The binder covers a patch of strand and loop where acidic side chains lie beside a tyrosine, a histidine and exposed leucines. This surface belongs to the ferredoxin subunit of a non-heme iron oxygenase from Rhodococcus, and the binder is a helical minibinder of 65 residues.

Target sequence: MESTKARLCSFSDLKEGDVIKASSDPPIAAYLVNGEVFATSNICTHGNSELSDGYLDGDRIECGLHLAQFCIRTGAPGAPAAVPLATYNVEVIDGDVYVDLPAQPI

Starting binder: SFYRRHAALARTEEGARRISSDDAERLLRLFRARRRAGELSPEEFAQTERVSQIDVRRRKARRAA

The two are predicted to dock like this:
């Protein structure tokens, strides 16, 4: 099984309690909560909106268009969403944030 | 109450646009608390969606500027 590490952003781009659009392709949102970095798909599974435009409430990200919620740690959906959000393994190396991505044919 | 007063504005998109950004943020925090408590009606949910959608548009416009 192949995976690659992809650099998303500098750790300094993240603010405690906030979410950013860390990648457009693949669409990835990054979060900083209690000093820990998380990464998920940036696309709400309930509606076609970007979670980086939503609201981070503790460890749950809320889609701003339809108020769907997801755990940023596990991707577990909260009503009205029913489909889990993809999550990524994260490492911070020398002040840069990396995620493991599946090997991707061109 | 604050929530009830602004819910009336949020019955229409025009009314929801009159809610300031600060008040919208406060409404959405109250909504999250009520949602955790299981206290929302479908109408209140729809009104809150309208507020949230306007707030998202405002924030996106500021970032694009």
């Amino acid at each position: 099984m192949e995976s690659t590490k992809a650099r998303l952003c500098s750790f300094s781009d993240l603010k405690e309690g906030d979410v950013i659009k860390a990648s457009s392709d693949p669409p990835i949102a990054a979060y900083l909560v209690n000093g820990e970095v998380f990464a998920t798909s940036n696309i709400c599974t309930h509606g076609n909106s970007e979670l980086s435009d939503g609201y981070l409430d503790g460890d749950r990200i809320e889609c701003g268009l339809h108020l769907a919620q997801f755990c940023i740690r596990t991707g577990a959906p909260g009503a009205p969403a029913a489909v889990p959000l993809a999550t990524y393994n994260v490492e911070v190396i020398d002040g840069d944030v990396y995620v493991d991505l599946p090997a991707q044919p061109i | 109450s604050f929530y009830r007063r602004h819910a009336a504005l949020a019955r229409t998109e025009e009314g929801a646009r009159r809610i300031s950004s600060d008040d919208a943020e406060r409404l959405l925090r109250l909504f999250r608390a009520r949602r955790r408590a299981g206290e929302l009606s479908p109408e209140e949910f729809a009104q809150t969606e309208r507020v949230s959608q306007i707030d998202v548009r405002r924030r996106k416009a500021r970032r694009a500027a």

At the outset, the binder's third helix sets Arg32, Arg35 and Arg36 against the target's Tyr55, Glu62 and Asp57. Its fourth helix follows the target's Gly64–Leu67 loop and brings Arg59, Lys60 and Arg63 to the target's Asp53. All structures and outcomes here are computed predictions, and none is a laboratory measurement. Each candidate carries replacements in the binder and is compared with the template, the best design so far.

## Candidate 1

The predicted affinity of the Arg18→Leu variant falls behind that of the template. The binder's Arg18, in the second helix, has no steady contact with the target, yet the variant cannot be placed with confidence. The contacts do not explain the loss, and the starting design remains the template.

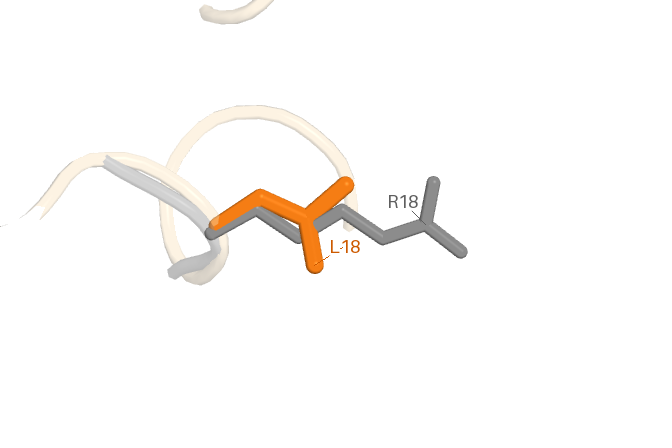
Arg18→Leu is overlaid on the template's pose, with the old side chain gray and the new one orange; target residues, blue in these close-ups, are too distant to appear. The close-ups each come from a single predicted structure, whose polar contacts are dashed; the text goes by what most predictions agree on, which may be fewer bonds.

## Candidate 2

Phe45→Met + Val56→Tyr leaves predicted binding about unchanged. Phe45 rests on the target's Leu67, whereas methionine only grazes its His66. Val56 meets the target's Gly64, while the larger tyrosine also reaches Ser49, Asp53 and Leu65 and hydrogen-bonds to the Glu50 backbone. The binder's Lys60 gains a salt bridge to that glutamate. Gains and losses may cancel, and neither replacement is kept.

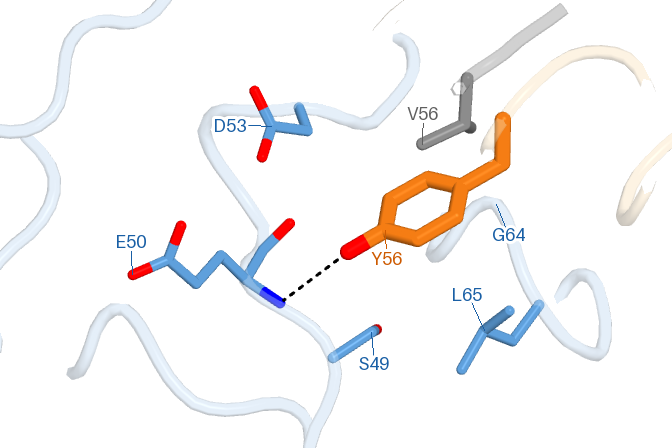
Val56→Tyr is shown with the target's Ser49, Glu50, Asp53, Gly64 and Leu65.

## Candidate 3

With Arg59→Ile installed, the design is expected to be an inferior binder. Arg59 hydrogen-bonds to the backbone of the target's Asp53, which an isoleucine side chain cannot do. The variant has no reliable pose, plausibly for want of that long, polar donor.

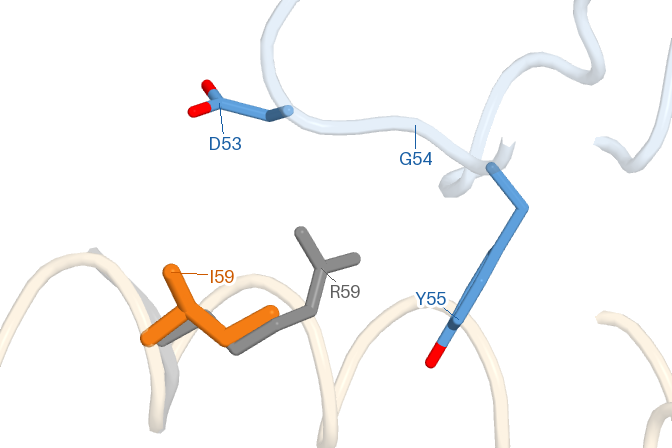
Arg59→Ile is overlaid on the template's pose near the target's Asp53, Gly54 and Tyr55.

## Candidate 4

The Leu28→Phe + Arg36→Leu variant is modelled as a worse binder than the template. Leu28 has no lasting target contact, while Arg36 forms a salt bridge with the target's Asp57. Losing that charge pair may be why the pose becomes uncertain, although the bulkier phenylalanine could contribute.

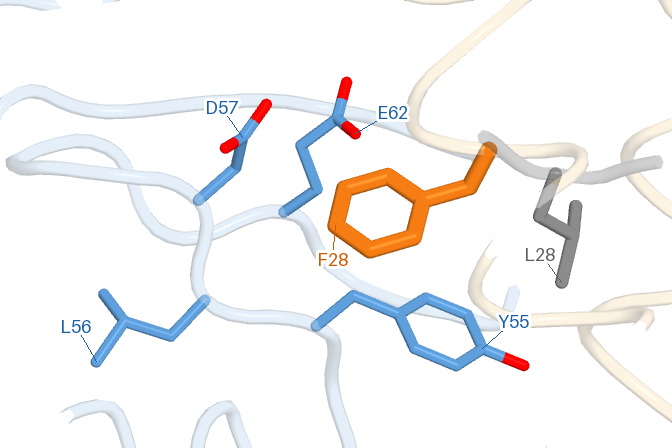
Leu28→Phe is shown with the target's Tyr55, Leu56, Asp57 and Glu62.

## Candidate 5

For Phe31→Leu + Ser52→Pro + Asp55→Leu, the interface is predicted to bind worse. In the template, Phe31 lies against the target's Leu67, Ser52 hydrogen-bonds to the backbone of its Gly64, and the binder's Asp55 has no steady partner. No dependable pose emerges. Proline, which lacks a hydroxyl and disrupts helices, is a likely cause but is not tested alone.

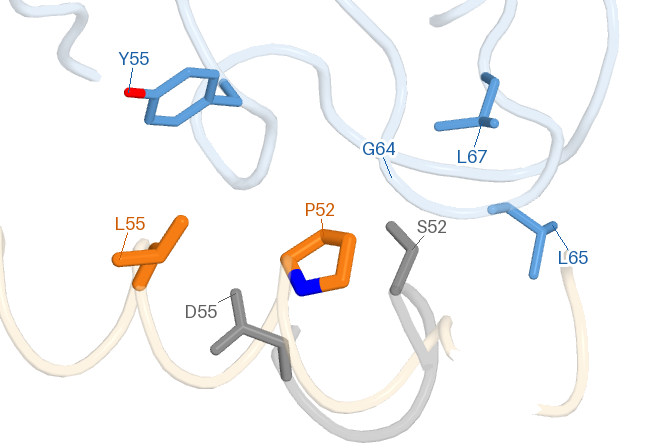
Ser52→Pro and Asp55→Leu are shown with the target's Tyr55, Gly64, Leu65 and Leu67.

## Candidate 6

In computed affinity, Phe31→Tyr + Lys60→Met + Arg63→Glu comes out behind the template. Lys60 and Arg63 both form salt bridges with the target's Asp53. Methionine is neutral and glutamate should repel that aspartate, while tyrosine adds a hydroxyl to the ring touching the target's Leu67. Any of these could underlie the unresolved pose.

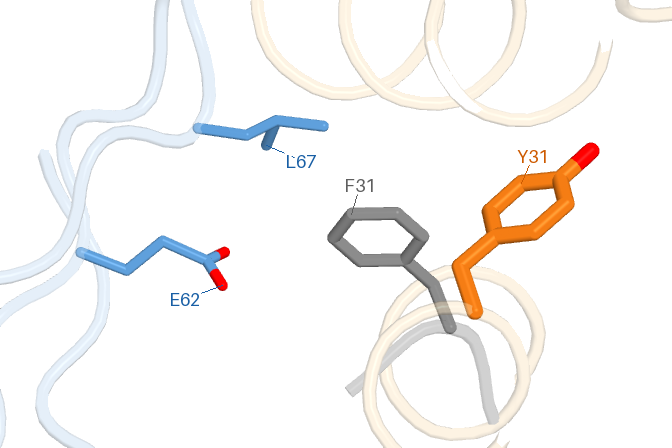
Phe31→Tyr is overlaid on the template's pose beside the target's Glu62 and Leu67.

## Candidate 7

Phe31→Leu + Arg32→Asn + Arg63→Trp weakens predicted binding. Arg32 lies on the target's Tyr55 and pairs with its Glu62, a reach and charge that asparagine lacks. Tryptophan cannot form Arg63's salt bridge to the target's Asp53, and leucine removes the ring beside its Leu67. The variant is not confidently docked, and the starting design is still the template.

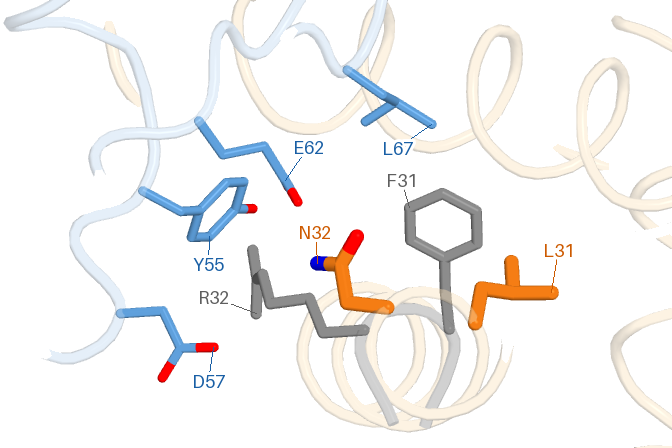
Arg32→Asn and Phe31→Leu are overlaid on the template's pose with the target's Tyr55, Asp57, Glu62 and Leu67.

## Candidate 8

With Thr48→Gln + Gln53→Ala + Asp55→Tyr installed, the design is predicted to be a superior binder. Gln48 retains threonine's contact with the target's Leu67. Ala53 gives up glutamine's packing and hydrogen bond at the target's Leu65, but its backbone bonds to that of the neighbouring Gly64. The new tyrosine finds no steady partner. The binder's Arg59 now leans on the target's Asp53, and its Phe31 leaves Leu67. No single replacement can be credited, and all three enter the template.

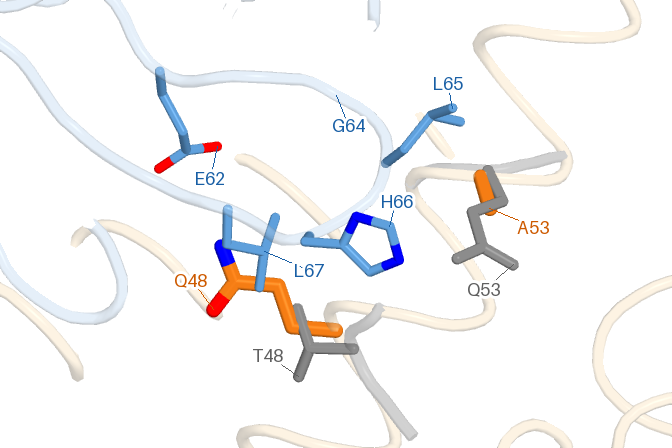
Gln53→Ala and Thr48→Gln are shown with the target's Glu62 and Gly64–Leu67 loop.

## Candidate 9

The Tyr55→Asp variant is modelled as a better binder than the template. Unlike the tyrosine it replaces, the restored aspartate hydrogen-bonds to the target's own Tyr55, which may explain the gain. The binder's Leu28, Arg32 and Arg36 gain packing against the target's Tyr55, Glu62 and Asp57, respectively, while Arg59 loses its packing on Asp53. The aspartate is carried forward.

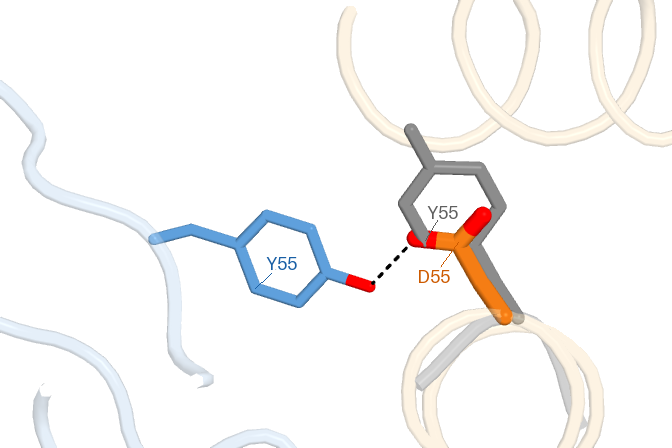
The binder's Tyr55→Asp is shown beside the target's Tyr55.

## Candidate 10

For Glu49→Met + Ala53→Gln, the interface is expected to bind far worse. Glu49 lies against the target's His66 and Leu67, while Ala53 only brushes its Gly64 and Leu65. Both replacements face the same loop, but without a trustworthy pose their effects cannot be separated.

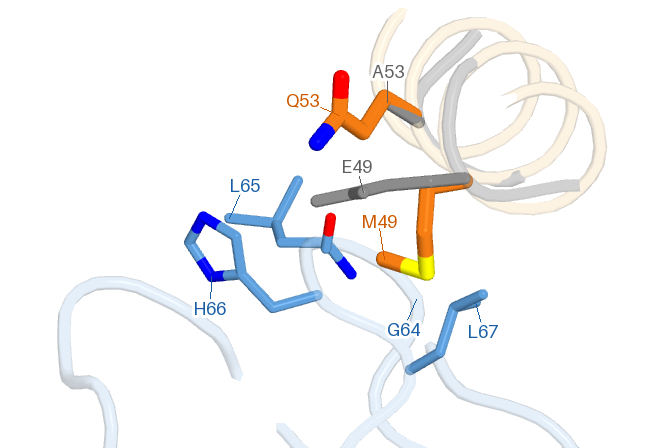
Glu49→Met and Ala53→Gln are overlaid on the template's pose along the target's Gly64–Leu67 loop.

## Candidate 11

The predicted affinity of Glu49→Met alone comes out far behind the template's. Again the pose is uncertain, so methionine suffices for a large loss in this background. The old contacts do not explain it, since a flexible, nonpolar chain could in principle also cover the target's His66 and Leu67.

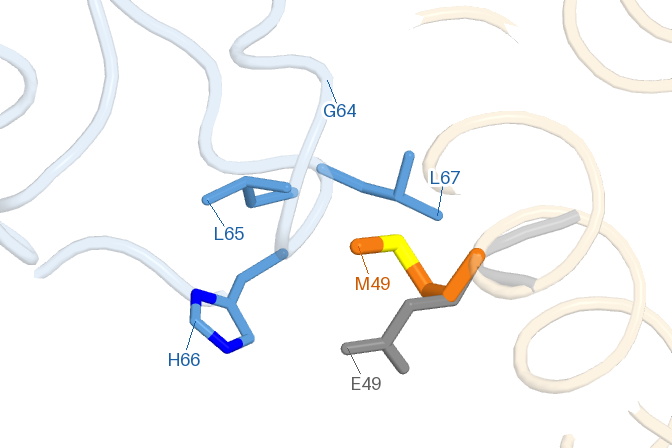
Glu49→Met is overlaid on the template's pose beside the target's Gly64, Leu65, His66 and Leu67.

## Candidate 12

Arg34→Lys + Glu49→Met + Val51→Leu strengthens predicted binding. Met49 now occupies glutamate's place against the target's His66 and Leu67. Binder positions 34 and 51 make no steady target contact before or after, yet one or both replacements reverse the result for methionine alone. An effect on the binder's own helices is possible, though the contacts do not show it. All three join the template.

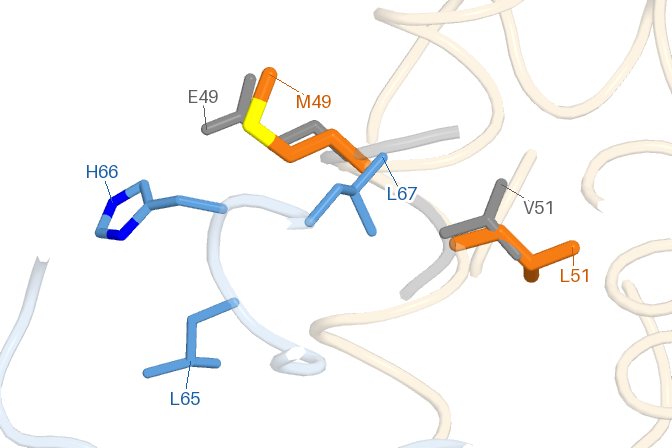
Glu49→Met and Val51→Leu are shown with the target's Leu65, His66 and Leu67.

## Candidate 13

With Ala53→Gln installed, the design is predicted to be a markedly inferior binder. Where alanine barely reaches the loop, glutamine packs against the target's Leu65 and hydrogen-bonds to its backbone. The binder's Arg32 also gains a salt bridge to the target's Glu62. However, Gln48 loses a hydrogen bond to that glutamate, and Arg35 loses contact with the target's Gln69. This exchange does not readily explain so large a drop, and alanine stays.

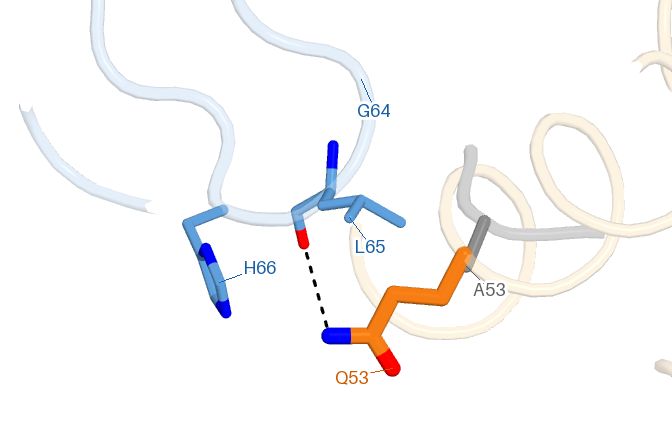
Ala53→Gln is shown with the target's Gly64, Leu65 and His66.

## Candidate 14

The Lys60→Met variant is modelled as a worse binder than the template. Lysine packs against the target's Asp53 and forms a salt bridge with it, while methionine scarcely makes contact. The binder's Val56 gains the target's Leu65, and Arg59 slips off the target's Tyr55. Because the two side chains are similar in length, the missing charge is the likeliest cause.

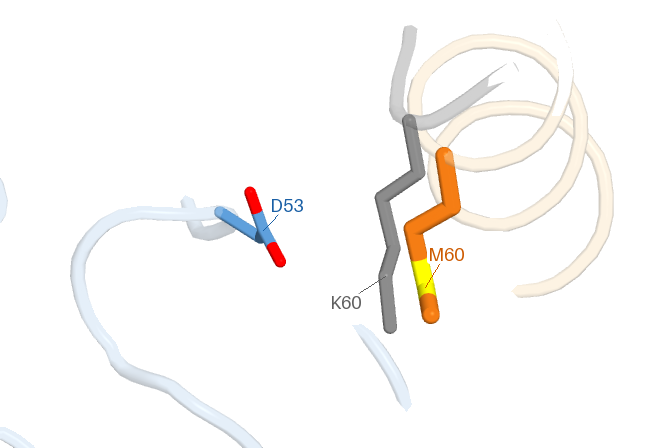
Lys60→Met is shown beside the target's Asp53.

## Candidate 15

For Leu28→Pro + Arg63→Tyr, the interface is computed to bind far worse. Leu28 rests on the target's Tyr55 in this template, and Arg63 pairs with its Asp53. Proline may distort the third helix, and tyrosine cannot supply the charge. No convincing pose is found, and the template is unchanged.

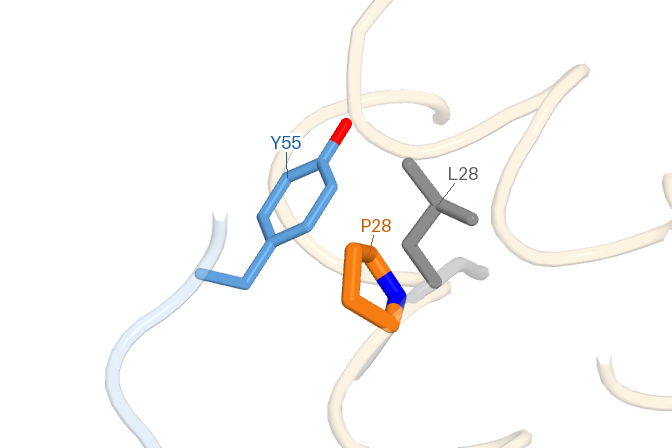
Leu28→Pro is overlaid on the template's pose beside the target's Tyr55.

## Candidate 16

In predicted affinity, Arg18→Leu + Ala53→Gln comes out ahead of the template. Gln53 again packs against the target's Leu65 and bonds to its backbone. The binder's Arg32 gains the salt bridge to the target's Glu62, while Arg59 loses packing on the target's Tyr55. The losses at Gln48 and Arg35 seen in candidate 13 do not recur. Leu18 is the only difference from that candidate, but it has no steady target contact, so its influence is presumably indirect. Both replacements are kept.

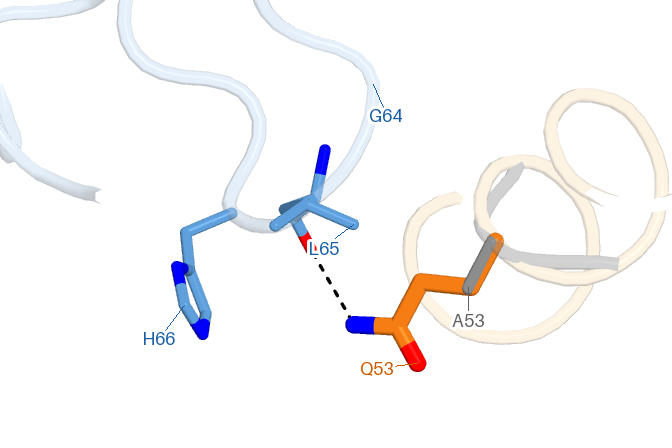
Ala53→Gln is shown against the target's Gly64, Leu65 and His66.

## What the target asks of a binder

Candidate 16 is the best design overall, with a confidently modelled interface and predicted binding far better than at the start. Its net changes are Arg18→Leu + Arg34→Lys + Thr48→Gln + Glu49→Met + Val51→Leu.

Final binder: SFYRRHAALARTEEGARLISSDDAERLLRLFRAKRRAGELSPEEFAQQMRLSQIDVRRRKARRAA

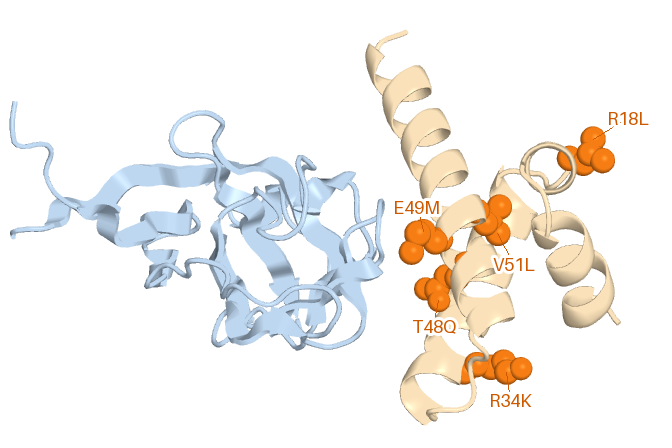
The final complex is shown with the target pale blue, the binder pale orange and side chains that differ from the start as orange spheres.

The predictions favor long, basic side chains facing the target's acids: Arg32 and Arg35 at Glu62, Arg36 at Asp57, and Arg59, Lys60 and Arg63 around Asp53. Single replacements support this at binder positions 59 and 60, although Lys60 ends up packing without a salt bridge. The target's Tyr55 takes nonpolar cover from the binder's Leu28 and Val56, and a hydrogen bond from its Asp55, which is preferred to tyrosine.

Along the target's Gly64–Leu67 loop, the favored design covers His66 and Leu67 with Phe45, Gln48 and Met49, and offers the backbone hydrogen bonds from Arg35, Ser52 and Gln53. Gln48 also bonds to the target's Glu62. Met49 and Gln53 are conditional choices, each faring badly as a lone replacement and well alongside changes away from the interface.

The predictions argue against removing positive charge opposite the target's acids and, with less certainty because it is never tested alone, against placing proline in the contacting helices.